# Shaping a nanobody interface against a DUF600 protein

The target was a DUF600 domain-containing protein, possibly represented here by a single domain. Its site combined helices bearing aromatic side chains with a stretch of strand that offered backbone groups and polar side chains for hydrogen bonding. Acidic loops completed the surface.

Target sequence: MTYEDLYRRIAQIVFSCGPKGARELIVKAELFADDEGGEYQFDYLDENGEPDWFEPDAQAIGDLTEALKDFQQYFVDNEMTEGKPVWNKCIVVINVPEESISIDVQYE

The binder was a nanobody (VHH) of 116 residues.

Starting sequence: QLQLVESGGGLVQAGGSLRLSCTASGSTYDMGWFRQGPGKEREFVAYINGPNGRTYYADSVKGRFTISRDNAKNTLYLQMNSLKSEDTAVYYCAAGGVGLKFAFVWGKGTRVTVSS

In silico complex, binder last:
């Protein structure tokens, strides 16, 4: 699975579970090694630019966790960790009208 | 509709430097450089996060290559120093998640050849 495939897979999951009318989706994730799960915060900006939160269903959260774990593994398999443990935190931002995505992986 | 055009490739001796440029026809979020060497699959080189400018590198280029971006010019750069023969490849600029169900937009590539 390529970097593009993983990036796109994450984007499509997050995009699909956003509230109607959202202009921006923001996902903050912390992945846990032992449980294969994560801790998530899902926020959005509505059509007026006002912030609110949302909660995807369990299937979407499960799919996102699997995609992010595969993305972690890509960094390990492709030697992109700079000799550090692989990131376990990231922020995904989607501009909904433009279908533009940013994924910020955090080494801390 | 977004288009990416790379430039700056060429022939250089090992130990030399080159700077690649990639001009985007519009605003983008995240951008990166990828490369495809002879007989190899396309591989990740470097990446810059659009919102905060955070950068990531393949370990093989860390400390030698620097990715940077000029948002006013919609231009992405890759400064390549201490070049090695294994850096020989076609280098592609990419922008992720722009229309078409978040497919990447790719440039046509610019060739870098490092002679020993």
């Amino acid at each position: 699975m390529t970097y593009e495939d993983l990036y796109r897979r994450i984007a499509q999951i997050v995009f699909s579970c956003g509230p109607k009318g959202a202009r921006e989706l923001i996902v903050k994730a912390e992945l846990f090694a032992d449980d294969e799960g994560g801790e998530y915060q899902f926020d959005y900006l509505d059509e007026n630019g006002e912030p609110d939160w949302f909660e995807p269903d369990a299937q979407a959260i499960g799919d996102l966790t699997e995609a992010l774990k595969d993305f972690q593994q890509y960094f390990v398999d492709n030697e992109m960790t700079e000799g550090k443990p692989v990131w376990n935190k990231c922020i995904v931002v989607i501009n909904v009208p433009e279908e533009s995505i940013s994924i910020d992986v955090q080494y801390e | 509709q977004l288009q990416l055009v790379e430039s700056g490739g060429g022939l250089v001796q090992a130990g030399g430097s080159l700077r690649l440029s990639c001009t985007a026809s519009g605003s983008t979020y995240d951008m990166g450089w990828f490369r495809q060497g002879p007989g190899k699959e396309r591989e990740f080189v470097a990446y810059i996060n659009g919102p905060n400018g955070r950068t990531y590198y393949a370990d093989s280029v860390k400390g030698r290559f620097t990715i940077s971006r000029d948002n006013a010019k919609n231009t992405l750069y890759l400064q390549m120093n201490s070049l090695k023969s294994e850096d020989t490849a076609v280098y592609y600029c990419a922008a992720g998640g722009v229309g078409l169900k978040f497919a990447f937009v790719w440039g046509k590539g610019t060739r870098v050849t490092v002679s020993s």

Residues are numbered sequentially along each chain, without an antibody numbering scheme. Nothing was measured in the laboratory: all structures and effects on binding were a model's predictions. Each design was made from, and compared with, the best one so far, called the incumbent.

## The strand and the neighboring helix

The first design put serine in place of Asp30, serine in place of Pro51 and leucine in place of Lys101. The predicted effect was strongly negative, and the start remained the incumbent. Binder Asp30 had hydrogen-bonded to target Tyr7, Ser102 and the backbone of Ile103, linking helix and strand. Pro51 had rested against target Ser102, while the backbone of Lys101 had bonded to target Arg8 and Gln12. The variant could not be placed reliably, and no single swap could be blamed.

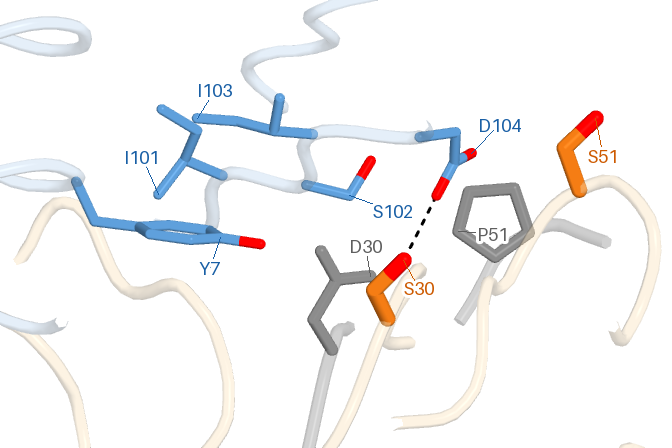
Serine in place of both Asp30 and Pro51, near target Tyr7, Ser102 and Ile103, with old side chains gray, new ones orange and target residues blue. Only one of the repeated predictions is pictured each time, with dashes for its possible hydrogen bonds; the text goes by what most predictions agree on, which may be fewer bonds.

Leucine in place of Asn49, asparagine in place of Leu100 and tyrosine in place of Phe104 were together computed to be highly unfavorable, and were dropped. Binder Asn49 had hydrogen-bonded to target Ser102, Leu100 had only grazed target Glu99, and Phe104 had lain against target Tyr3, Glu4 and Tyr7. A leucine side chain cannot form asparagine's hydrogen bond, but without a trustworthy structure this was only one possible cause.

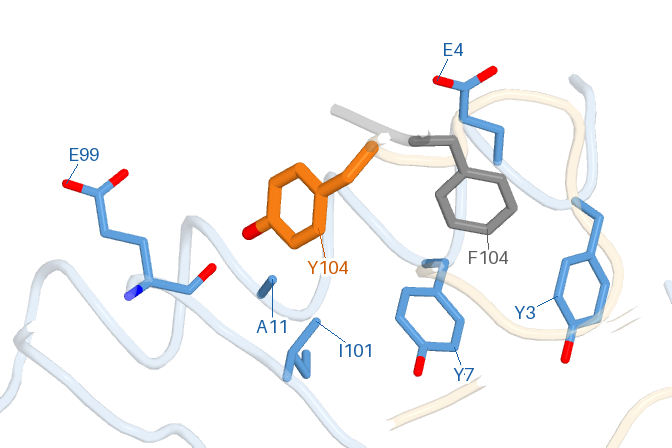
Tyrosine in place of Phe104, laid onto the earlier design's pose beside target Tyr3, Glu4 and Tyr7.

With asparagine in place of Arg54, predicted binding was stronger, and this design became the incumbent. The arginine had leaned on target Asp104 and formed a salt bridge with it, whereas the shorter, neutral asparagine made a hydrogen bond. Elsewhere, binder Lys101 lost its bond to target Gln12, and binder Phe102 lost some packing. These contacts did not explain the gain.

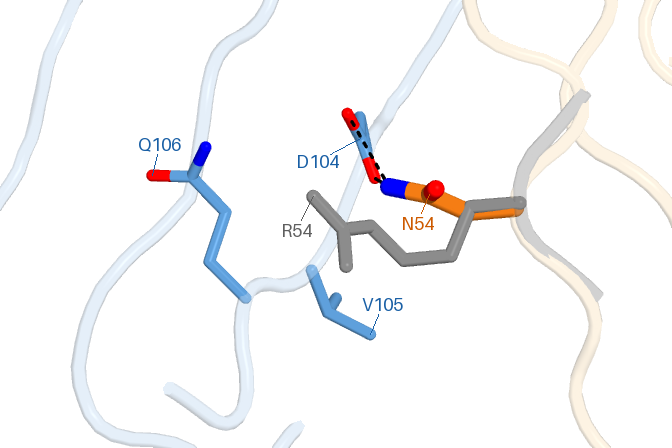
Asparagine in place of Arg54, beside target Asp104, Val105 and Gln106.

## The helix tyrosines

Lysine in place of Phe104 made predicted binding much weaker and was discarded. The binder's ring had covered target Tyr3, Glu4 and Tyr7, and the lysine variant had no dependable binding position. A flexible, charged chain was probably a poor partner for the tyrosines, even with a glutamate nearby.

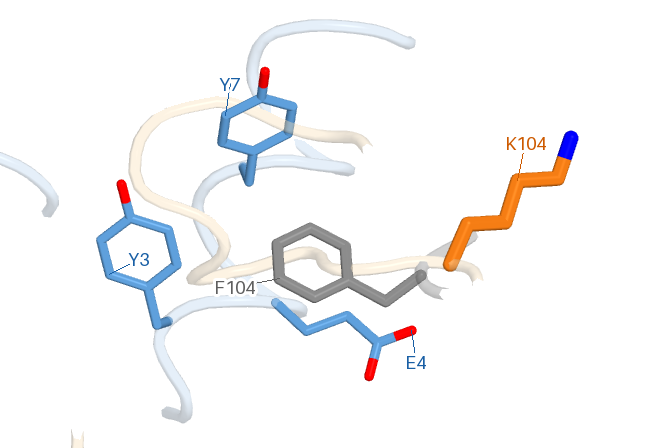
Lysine in place of Phe104, superimposed on the earlier design's pose with target Tyr3, Glu4 and Tyr7.

Histidine in place of Tyr47 was computed to be highly favorable, and it joined Asn54 in the incumbent. The binder's tyrosine had packed against target Tyr3 and Tyr7 and hydrogen-bonded to Tyr7. Histidine bonded to Tyr3 instead. Among other shifts, binder Tyr56 gained contact with target Met80, and binder Phe102 exchanged target Gln12 for Arg8 and Glu99. The smaller polar ring may have let the surrounding surfaces settle together more comfortably.

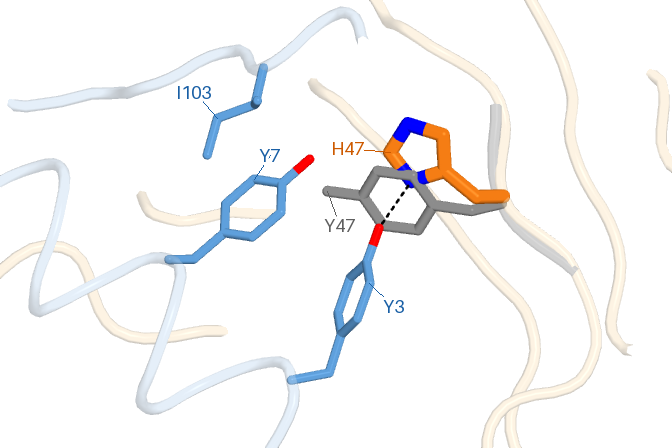
Histidine in place of Tyr47, near target Tyr3, Tyr7 and Ile103.

## Along the strand

The next design combined serine in place of Asn54, valine in place of Gly97 and leucine in place of Lys101. Its predicted effect was strongly negative, so the incumbent stayed. Serine kept the bond to target Asp104 but lacked one that asparagine made to the backbone of target Val105. Binder Gly97 had paired backbone to backbone with target Ile101, which valine merely brushed, and Leu101 lost the backbone bond to target Arg8. Binder Val98 gained a backbone bond to target Glu99, suggesting a shifted loop. Crowding by the branched Val97 was a plausible cause, though that swap was not tested alone.

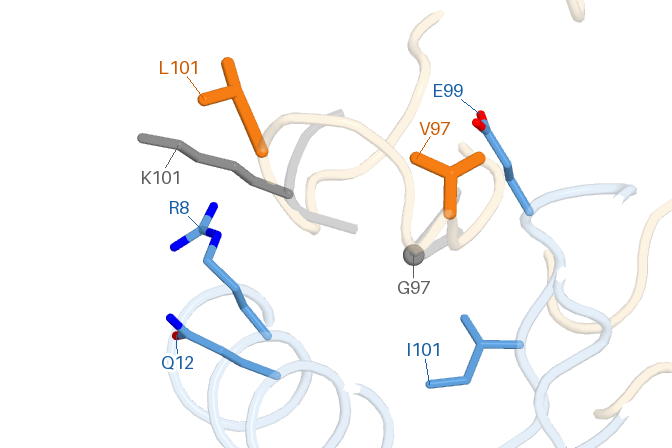
Valine in place of Gly97 and leucine in place of Lys101, with target Arg8, Gln12, Glu99 and Ile101.

Serine in place of Asn52 left predicted binding about the same, and the incumbent was retained. Both side chains hydrogen-bonded to target Asp104, so either small donor seemed to satisfy that carboxylate.

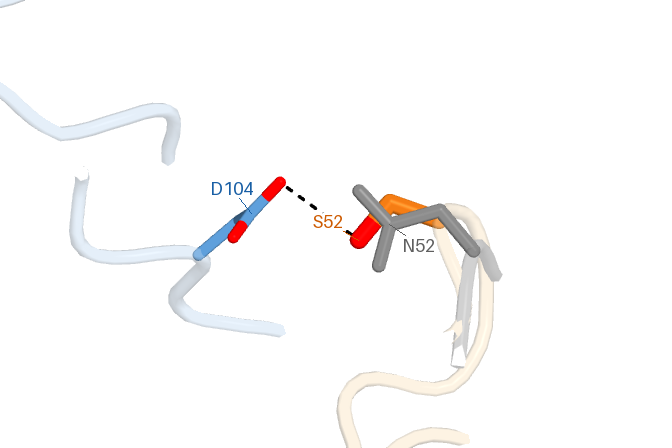
Serine in place of Asn52, beside target Asp104.

Tyrosine in place of Asn49 came with methionine in place of Tyr56 and glutamine in place of Lys101. Predicted binding was weaker, and none was kept. Binder Asn49 had bonded to target Ser102 and the backbone of Ile103. Its replacement lay along target Ile103, Asp104 and Val105 and bonded to Tyr3. Binder Met56 still touched target Phe75 and reached Tyr107, but gave up the old ring's bond to target Tyr3 and its packing against Met80 and Val105. Binder Gln101 preserved the backbone bond to target Arg8. The contacts therefore pointed toward positions 49 and 56 without separating them.

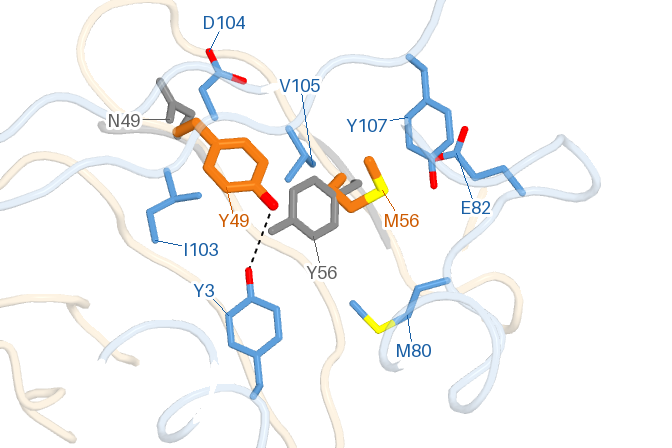
Methionine in place of Tyr56 and tyrosine in place of Asn49, among target Tyr3, Met80, Asp104, Val105 and Tyr107.

For proline in place of Val98, the predicted effect was large and negative, and the swap was rejected. The binder's valine had rested on target Ser100, but no reliable complex emerged with proline. Because proline restricts the backbone and lacks an amide hydrogen, it may have distorted the loop next to binder Gly97.

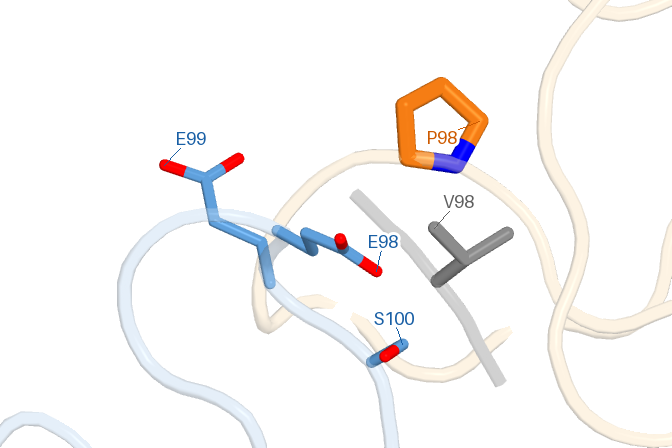
Proline in place of Val98, near target Glu98, Glu99 and Ser100.

## The helix face around target Glu4

Arginine in place of Phe104 was computed to be very unfavorable, leaving the incumbent unchanged. As with lysine, the model could not settle on a placement. The parallel suggested that a positive charge near target Glu4 could not substitute for a ring against target Tyr3 and Tyr7.

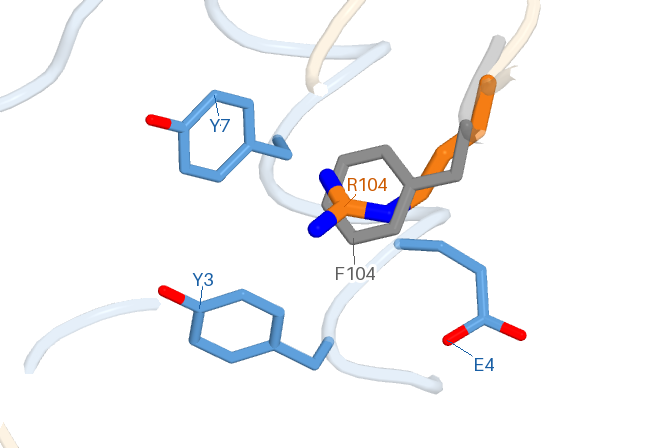
Arginine in place of Phe104, with target Tyr3, Glu4 and Tyr7.

With leucine in place of Phe104, predicted binding was weaker, and phenylalanine stayed. Leucine retained the packing and backbone bond to target Glu4 but lost both target tyrosines. The penalty was smaller than for the charged residues, implying that a nonpolar side chain did part of the job and the broad aromatic ring did more.

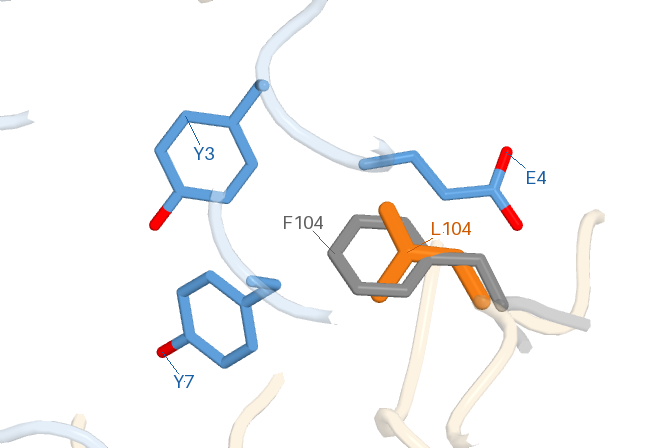
Leucine in place of Phe104, with target Tyr3, Glu4 and Tyr7.

## The strand face and its borders

Another design carried phenylalanine in place of Pro51, serine in place of Asn52 and asparagine in place of Leu100. The predicted effect was positive, and all three entered the incumbent. Binder Phe51 kept proline's contact with target Ser102 and extended to Val93. Ser52 maintained the bond to target Asp104, while Asn100, like the leucine before it, hardly met the target. New hydrogen bonds joined binder Tyr29 to target Asn95 and the backbone of binder Lys101 to target Glu99, although binder Phe102 lost contact with target Arg8. Since the serine swap alone had been neutral, added nonpolar packing by Phe51 was a reasonable explanation, but Asn100 could also have contributed.

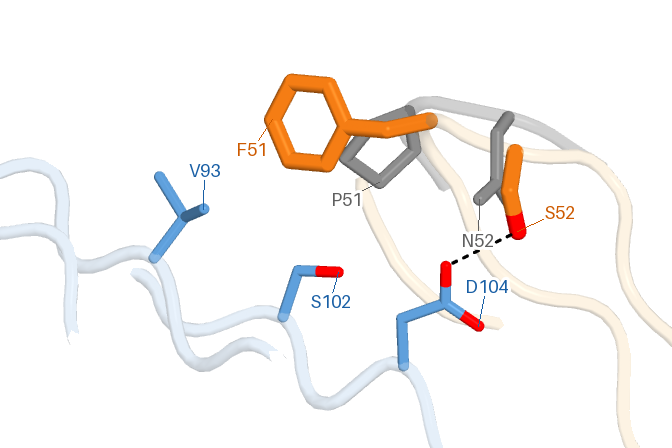
Phenylalanine in place of Pro51 and serine in place of Asn52, near target Val93, Ser102 and Asp104.

Arginine in place of Asn54 was computed to be roughly neutral, so asparagine remained. The hydrogen bond to target Asp104 became a salt bridge again, and arginine also bonded to the backbone of target Val105. Asparagine's earlier advantage thus appeared to depend on the rest of the binder.

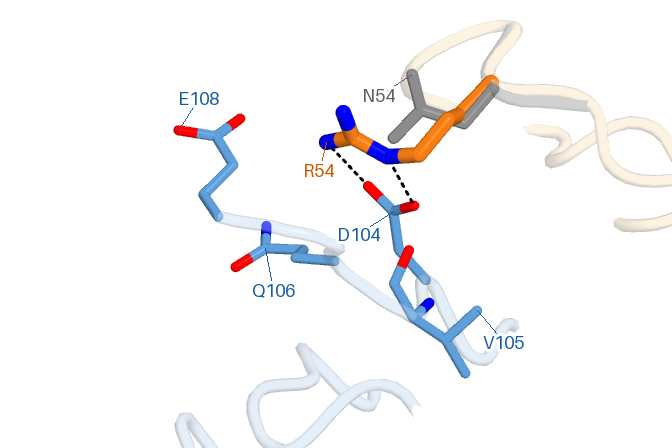
Arginine in place of Asn54, beside target Asp104, Val105, Gln106 and Glu108.

Phenylalanine in place of Gly97, with tyrosine in place of both Phe102 and Phe104, gave far weaker predicted binding and was set aside. Binder Gly97 had paired with the backbone of target Ile101, and Phe104 had covered the target's helix tyrosines. Binder Phe102 had nestled among target Ala11, Phe15, Ile94 and Glu99 through Ile101. No credible pose was found for the variant. Bulk at the glycine or hydroxyl groups on closely packed rings could each have been responsible.

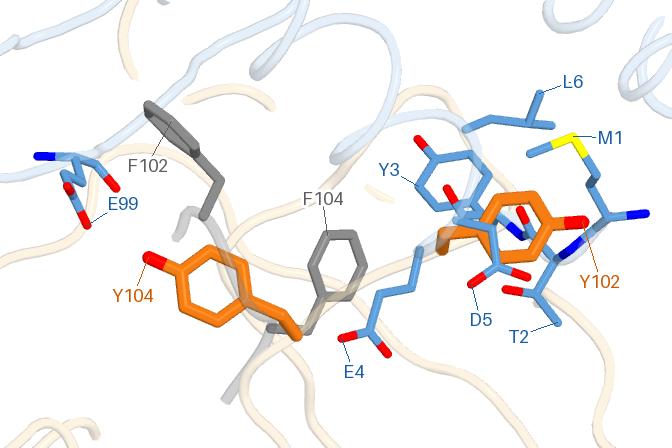
Tyrosine in place of both Phe102 and Phe104, laid onto the earlier design's pose near target Tyr3, Glu4 and Glu99.

Predicted binding was essentially unchanged by tyrosine in place of Val98, and the swap was not adopted. In this incumbent the valine only skimmed target Glu99 and Ser100. Tyrosine did likewise, also brushing target Glu98. The position apparently had room for a large side chain, consistent with proline's penalty arising from the backbone.

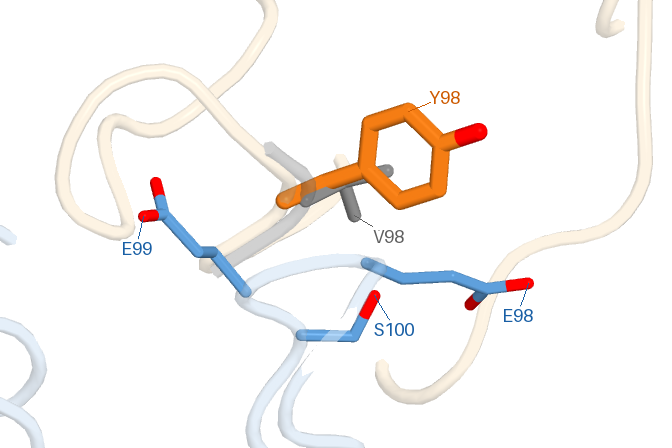
Tyrosine in place of Val98, near target Glu98, Glu99 and Ser100.

Leucine in place of Tyr29 had no clear predicted effect, and tyrosine was kept. The binder's ring had hydrogen-bonded to target Asn95 and lain across Asn95, Ser100, Ile101 and Ser102, whereas leucine met only Ser100. The contacts did not explain why this loss cost so little.

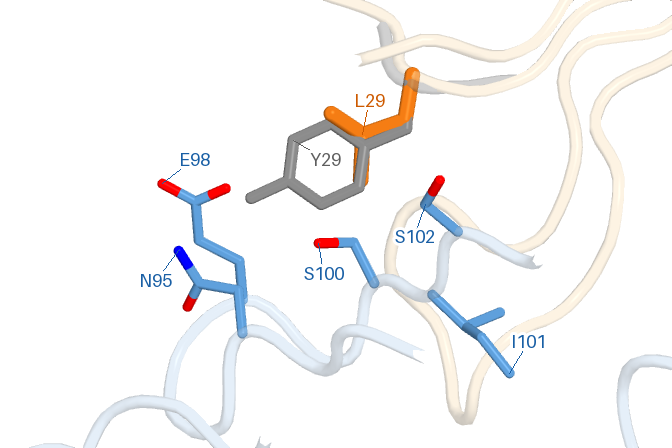
Leucine in place of Tyr29, with target Asn95, Ser100, Ile101 and Ser102.

## The whole interface

The best design overall differed from the start at His47, Phe51, Ser52, Asn54 and Asn100, and its predicted binding was far stronger, with a confidently modelled interface.

Final sequence: QLQLVESGGGLVQAGGSLRLSCTASGSTYDMGWFRQGPGKEREFVAHINGFSGNTYYADSVKGRFTISRDNAKNTLYLQMNSLKSEDTAVYYCAAGGVGNKFAFVWGKGTRVTVSS

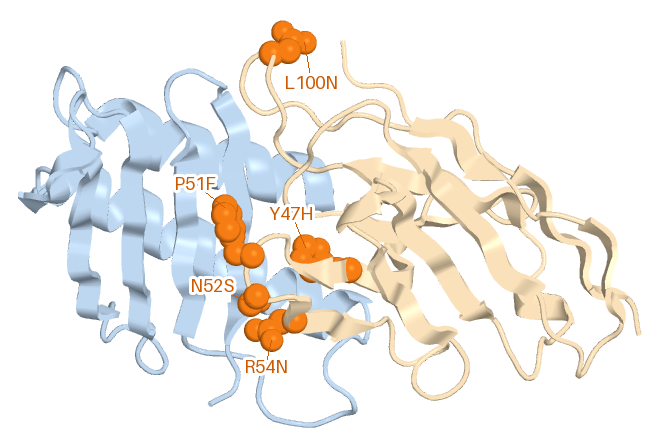
The final complex, with the target pale blue, the binder pale orange and side chains that differ from the start shown as orange spheres.

At the target's helix tyrosines, the predictions favored phenylalanine at binder position 104 and histidine over tyrosine at 47, the clearest preferences from single swaps. Binder Phe102 occupied the largely nonpolar patch between helix and strand, Tyr56 covered target Phe75, Met80 and Val105, and Asp59 and Lys62 held the loop around target Glu82, though none was tested alone.

Along the target strand, the favored designs kept hydrogen bonds from the short polar Asp30 and Asn49 and from the backbone of Gly97, all changed only in combination. Hydrogen-bond donors at binder positions 52 and 54 suited target Asp104, and a nonpolar ring at 51 may have helped by reaching target Val93. The binder tolerated leucine at 29 and tyrosine at 98.

The predictions argued against positive charge or, less strongly, leucine at binder position 104, and against proline at 98. With less certainty, they also disfavored bulk at 97, tyrosine at 102 or 104, and large nonpolar or aromatic side chains at 49.